The target is a DUF1033 family protein from Lactobacillales. Its binding site combines a loop rich in aromatic and acidic residues with a second patch built around a proline and two cysteines.

Target sequence: MFKVIETAGHDEPWWFFEDWEKMIVSTEEFDEIEEALCAYQALYQNFEDNYPEKREKGSCCVAFWNTVETDYCVPCECDLQIFHGIMIVDKKNQLVDLKGEERG

Starting minibinder, 68 residues: QPVSEEDLLRVKEILAAQRKIFLFQWSEEGGRPSVVFKVKKNGRLEKRAFDSDELDEALAFLKALIAQ

Predicted structure:
Amino acid sequence: MFKVIETAGHDEPWWFFEDWEKMIVSTEEFDEIEEALCAYQALYQNFEDNYPEKREKGSCCVAFWNTVETDYCVPCECDLQIFHGIMIVDKKNQLVDLKGEERG
Amino acid sequence: QPVSEEDLLRVKEILAAQRKIFLFQWSEEGGRPSVVFKVKKNGRLEKRAFDSDELDEALAFLKALIAQ
């Protein structure tokens, strides 16, 4: 079982800081990795069409942003960048490692 | 002399009092533990990460921030 998770918040999805789950916007579950990849790619294309900046971490994790989309942080006295993340994780919320799909 | 997490926490408290640091958290990125600081520099927060075997470098980085 695989999950395609969309996040929105002040950190890219790959950090997994305490309380990272508060950034989750949506979760979609799939039985097969190929289905999850298809859903991931559809979300990826939609964000790529609408967001000028991106950074990838492997084949199953990406963050998109626009520099004008920020939140003001009062205690920091500065703006915080909002990141939109998409990732595929397993049932334990660990990033999918495609190299871990061993054939033998 | 090996640098401990307690050494980092002491310096982090000084930097927090100076409003120069806003995060001290462990990250599990890539299955490898690291300590991450969000440091205010030039009106922005920047993340700086050090692996668990790089605590000497983390301490040096934090001490340099005190001097700024």

No experiment stands behind the structures or binding outcomes described here; all are computed predictions. Each variant is made from the running best, initially the starting design, and compared with it.

## Variant 1: Lys38

Problem: Which way does affinity move with arginine in place of the binder's Lys38?

Solution: Downward, by prediction. On strand 2, Lys38 forms a salt bridge with the target's Asp11. Arginine keeps the charge but yields no reliable pose, suggesting that its broader tip fits poorly.

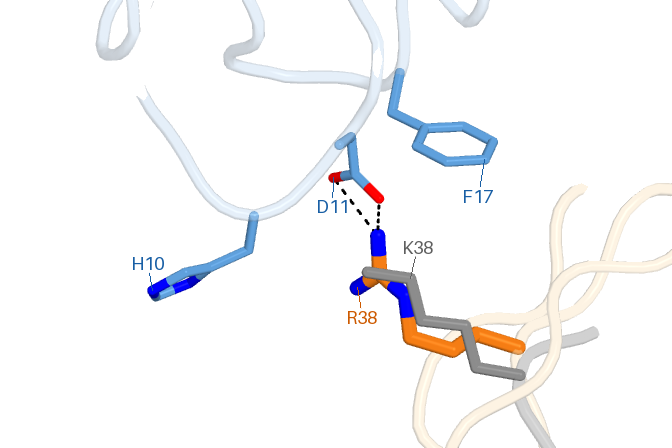
Arginine (orange) in place of Lys38 (gray), with target residues His10, Asp11 and Phe17 (blue). Only one of the repeated predictions is pictured each time, with dashes for its possible hydrogen bonds; the text follows the consensus of the predictions, so the two can differ.

## Variant 2: Lys47

Problem: Is binding tighter, looser or the same with glycine in place of Lys47?

Solution: Far looser, as modelled. This strand 3 lysine pairs with the target's Asp11 and Glu12 and lies against Trp15 and Phe17. Glycine offers neither charge nor packing surface, and the binder's placement becomes uncertain.

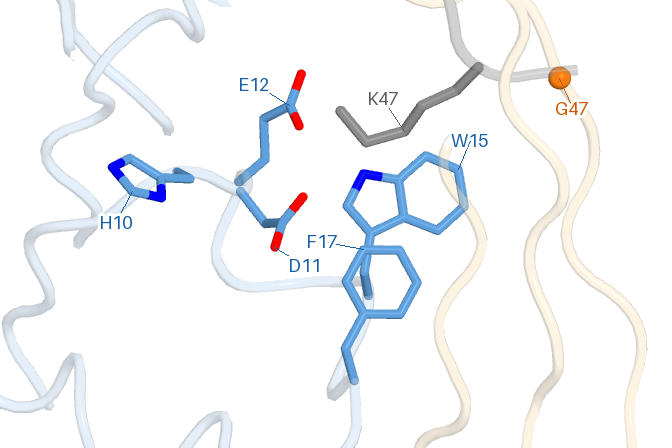
Glycine in place of Lys47, with target Asp11, Glu12, Trp15 and Phe17.

## Variant 3: Arg19

Problem: Keep, cut or indifferent: lysine in place of Arg19?

Solution: Indifferent; predicted binding is about flat. This binder loop position loses its salt bridge to the target's Glu77, apparently a dispensable one. The starting design stays.

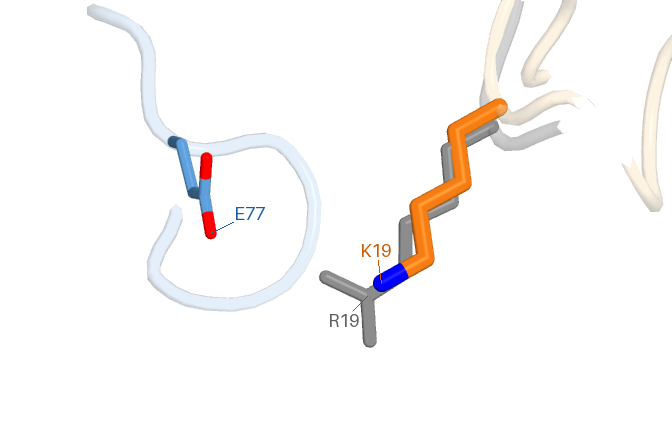
Lysine in place of Arg19, with target Glu77.

## Variant 4: Glu29

Problem: Does aspartate in place of Glu29 make the association less stable?

Solution: No, it is predicted to be more stable, and this becomes the running best. On strand 1, Glu29 touches the target's Trp14 and pairs with its Lys57, while the shorter aspartate makes no lasting contact. Binder Lys38 gains packing against target Phe17, but binder Gln25, Ser27 and Lys47 each lose a contact. These changes do not explain the gain.

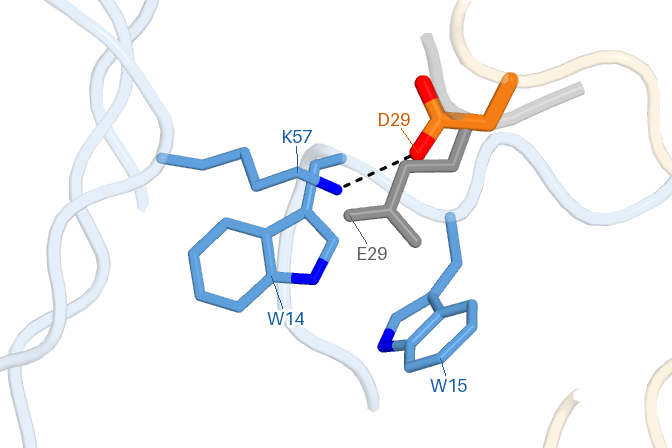
Aspartate in place of Glu29, with target Trp14, Trp15 and Lys57.

## Variant 5: Leu45

Problem: Would phenylalanine in place of Leu45 outcompete the running best?

Solution: No, it is expected to lose badly. Leu45, on strand 3, nestles against the target's Cys76 and Leu80. Phenylalanine gives no dependable pose, perhaps because its rigid ring is too bulky there.

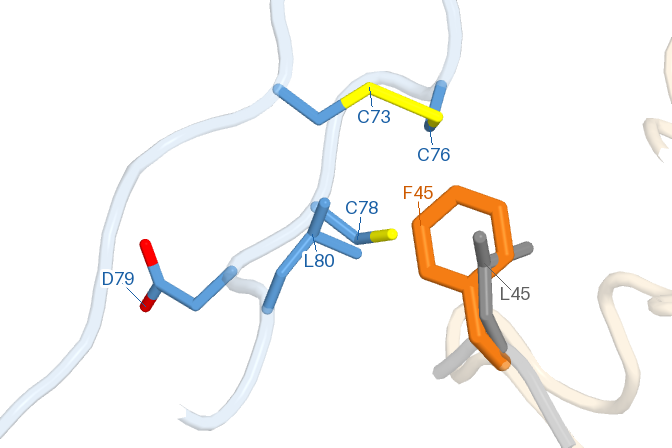
Phenylalanine in place of Leu45, with target Cys76, Cys78 and Leu80.

## Variant 6: Arg44

Problem: With glutamine in place of Arg44, would the binder hold on more firmly?

Solution: No, about as firmly in the model, so arginine stays. On strand 3, it only grazes the target's Cys78. Glutamine gives up that touch, while binder Lys40 gains a salt bridge to target Glu77.

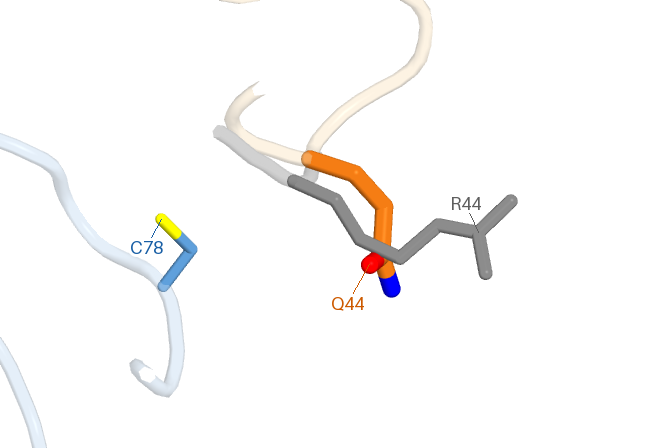
Glutamine in place of Arg44, with target Cys78.

## Variant 7: Arg19

Problem: Where does affinity go with methionine in place of Arg19?

Solution: Predicted affinity falls. In the running best, Arg19 hydrogen-bonds to the backbone of target Pro75, which methionine's side chain cannot do. Binder Gly43 and Arg44 gain hydrogen bonds, while Leu23 and Leu45 lose packing contacts. Since lysine is tolerated in the starting design, positive charge may help here.

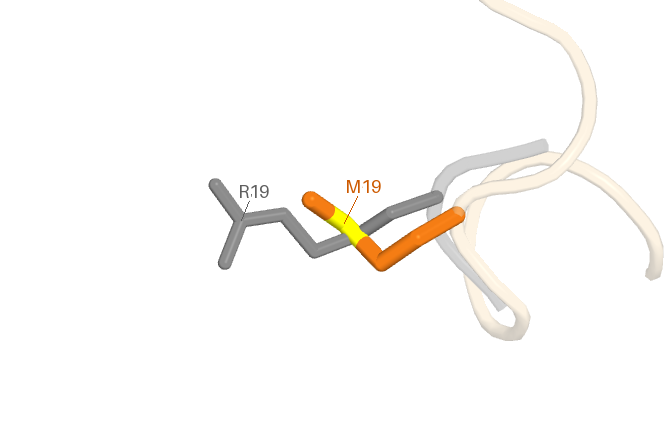
Methionine in place of Arg19, with no target residue close enough to draw.

## Variant 8: Lys40

Problem: What is the verdict on glutamate in place of Lys40: tighter, looser or the same?

Solution: Much looser, by prediction. From strand 2, Lys40 donates a hydrogen bond to the backbone of target Cys76. Glutamate cannot donate that bond and may be repelled by the target's nearby Glu77. No convincing pose emerges.

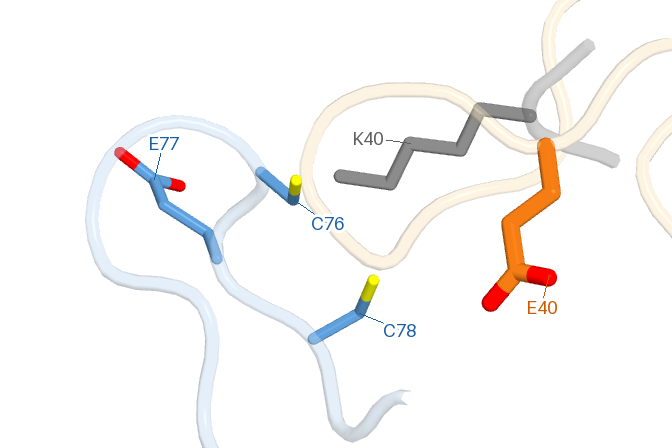
Glutamate in place of Lys40, with target Cys76, Glu77 and Cys78.

## Variant 9: Phe22

Problem: What is the call on methionine in place of Phe22: keep, cut or indifferent?

Solution: Cut; computed binding worsens. The strand 1 ring covers the target's Pro75 and Cys76, whereas methionine reaches only Cys76. Binder Leu23 and Leu45 also lose packing contacts, which new contacts elsewhere seem not to repay.

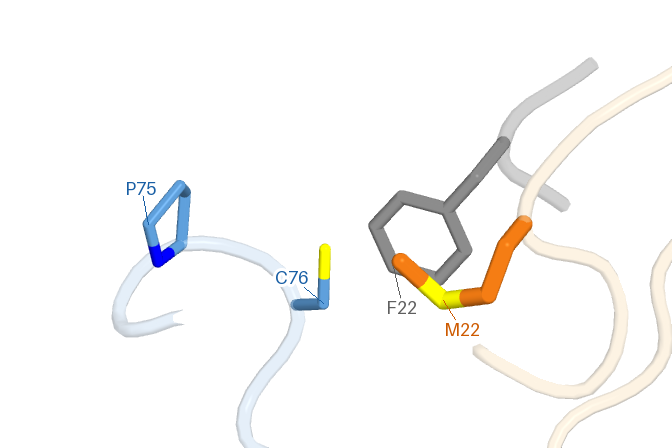
Methionine in place of Phe22, with target Pro75 and Cys76.

## Variant 10: Arg48

Problem: Does tyrosine in place of Arg48 destabilize the association?

Solution: Yes, the modelled complex is less stable. Neither residue at this strand 3 position holds a target contact, so the effect looks indirect. The binder shifts, gaining hydrogen bonds through Gly43 and Arg44 but taking Leu23 off target Phe17 and Leu45 off target Cys76.

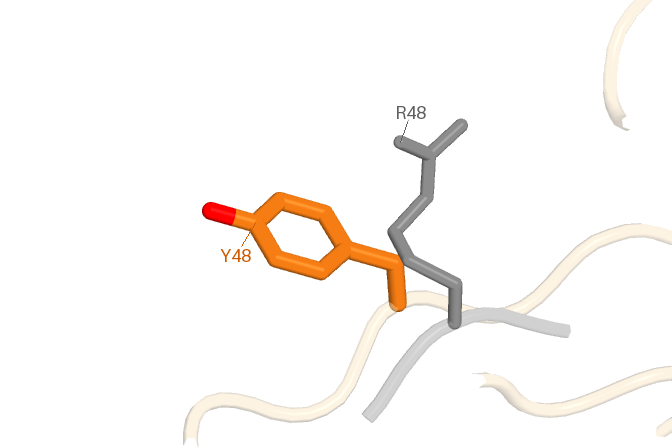
Tyrosine in place of Arg48, with no target residue close enough to draw.

## Variant 11: Lys38

Problem: With Asp29 now present, would arginine in place of Lys38 outcompete the running best?

Solution: No, it is predicted to lose by a wide margin. Lys38 now rests on target Phe17 as well as pairing with Asp11. Arginine again leaves the pose unresolved, suggesting that shape matters alongside charge.

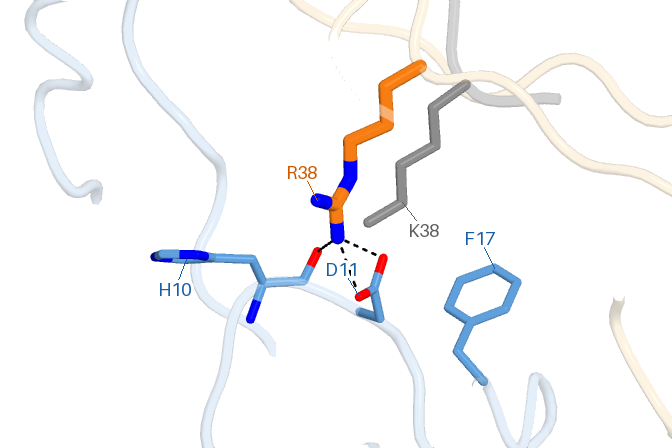
Arginine in place of Lys38, with target His10, Asp11 and Phe17.

## Variant 12: Val36

Problem: Would lysine in place of Val36 give a firmer hold?

Solution: Yes, a far firmer one by prediction, making this the running best. On strand 2, valine simply sits against the target's Trp15 and Phe17. Lysine keeps the Phe17 contact and hydrogen-bonds to the backbone of Trp15 and Phe16, while binder Gln25 gains packing on target Phe17 and Glu18. Lysine probably suits this loop because its hydrocarbon stem can lie along a ring while its amino group reaches backbone oxygens.

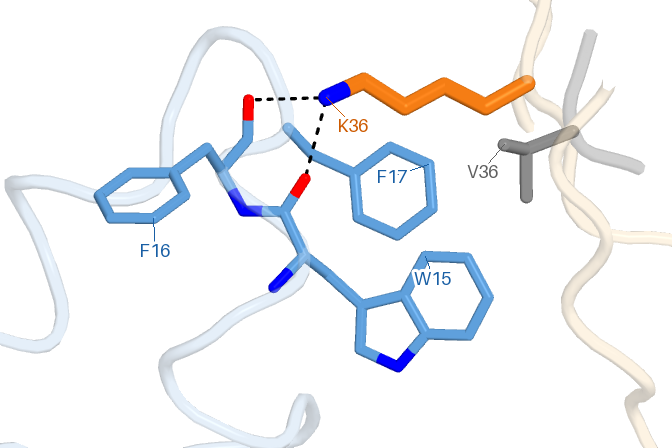
Lysine in place of Val36, with target Trp15, Phe16 and Phe17.

## Variant 13: Leu23

Problem: In which direction does tyrosine in place of Leu23 move affinity?

Solution: Hardly anywhere, as computed, so leucine stays. On strand 1, tyrosine preserves the contact with target Phe17 and adds packing and a backbone hydrogen bond at Glu18. Binder Gln25 loses its contacts with both, which may cancel the benefit.

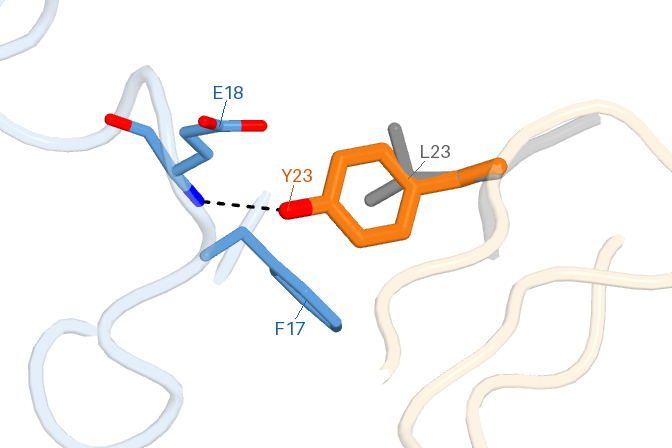
Tyrosine in place of Leu23, with target Phe17 and Glu18.

## Variant 14: Lys47

Problem: Tighter, looser or the same with valine in place of Lys47?

Solution: Predicted binding is far looser, with no trustworthy pose. Lys47 now bonds to the backbone of target His10, besides pairing with Asp11 and Glu12 and lying against Trp15 and Phe17. Valine, like glycine, lacks the reach and charge this spot appears to need.

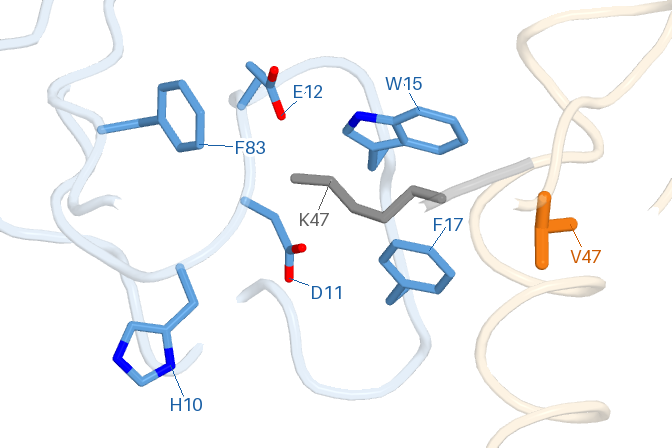
Valine in place of Lys47, with target His10, Asp11, Glu12, Trp15 and Phe17.

## Variant 15: Lys38

Problem: Is alanine in place of Lys38 one to keep, cut or shrug at?

Solution: Cut; modelled binding weakens. Alanine's methyl group supplies neither the salt bridge to target Asp11 nor the packing against Phe17, the likely reason for the drop.

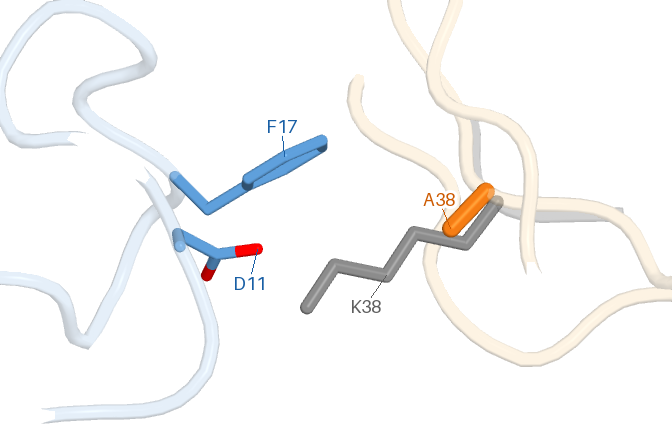
Alanine in place of Lys38, with target Asp11 and Phe17.

## Variant 16: Phe22

Problem: With Lys36 now present, does methionine in place of Phe22 make the association less stable?

Solution: No, predicted stability is about the same, and phenylalanine stays. Methionine now touches target Pro75 but not Cys76, and binder Lys40 loses its bond to Cys76. The Lys36 contacts may cushion a substitution that is costly without them.

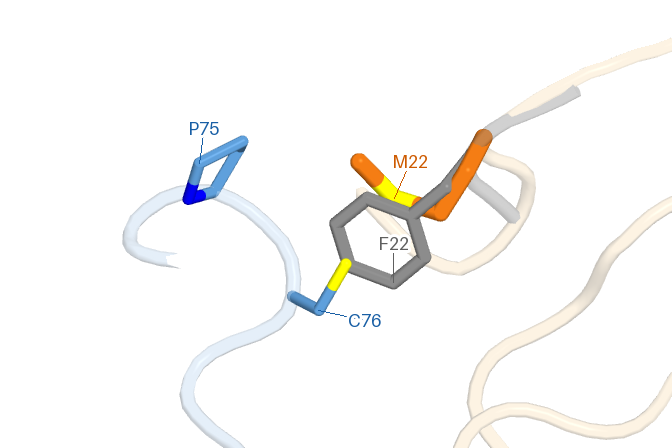
Methionine in place of Phe22, with target Pro75 and Cys76.

## Variant 17: Leu23

Problem: Would alanine in place of Leu23 outcompete the running best?

Solution: Yes, plausibly; predicted binding improves, and this becomes the running best. Alanine touches target Phe17, as leucine does. The contacts do not explain the gain, and simple crowding is doubtful because the larger tyrosine is tolerated.

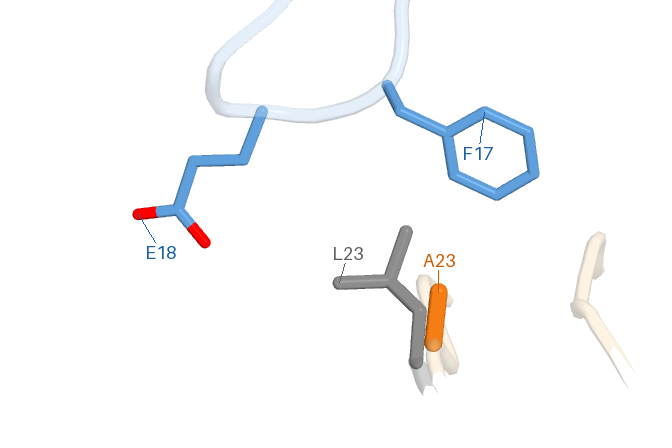
Alanine in place of Leu23, with target Phe17 and Glu18.

## What this target wants

The best design overall carries Ala23, Asp29 and Lys36. Its interface is modelled with confidence, and it is predicted to bind far better than the start.

Final sequence: QPVSEEDLLRVKEILAAQRKIFAFQWSEDGGRPSVKFKVKKNGRLEKRAFDSDELDEALAFLKALIAQ

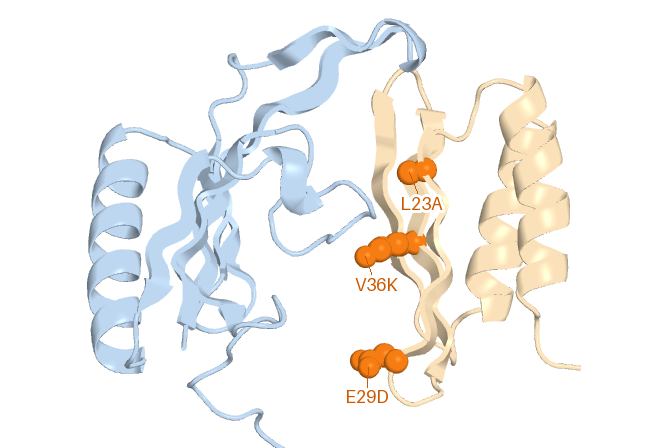
The final complex, with the target pale blue, the binder pale orange and side chains that differ from the start as orange spheres.

The predictions favor binder lysines at 36, 38 and 47, facing the target's acidic, aromatic loop. All three lie against target Phe17 while their tips find carboxylates or backbone oxygens. The binder's Gln25 and Ala49 add packing on that loop, though neither is varied here.

At the target's Pro75 and Cys76 patch, they favor a hydrogen-bonding lysine at binder position 40, leucine at 45 and phenylalanine at 22, where methionine matches it only once Lys36 is present. They also prefer alanine at 23, aspartate at 29 and arginine over tyrosine at 48, for reasons the contacts leave open, and a positive residue over methionine at 19.

The substitutions to avoid, on these predictions, are short side chains at 38 or 47, arginine at 38, a negative charge at 40 and a bulky ring at 45.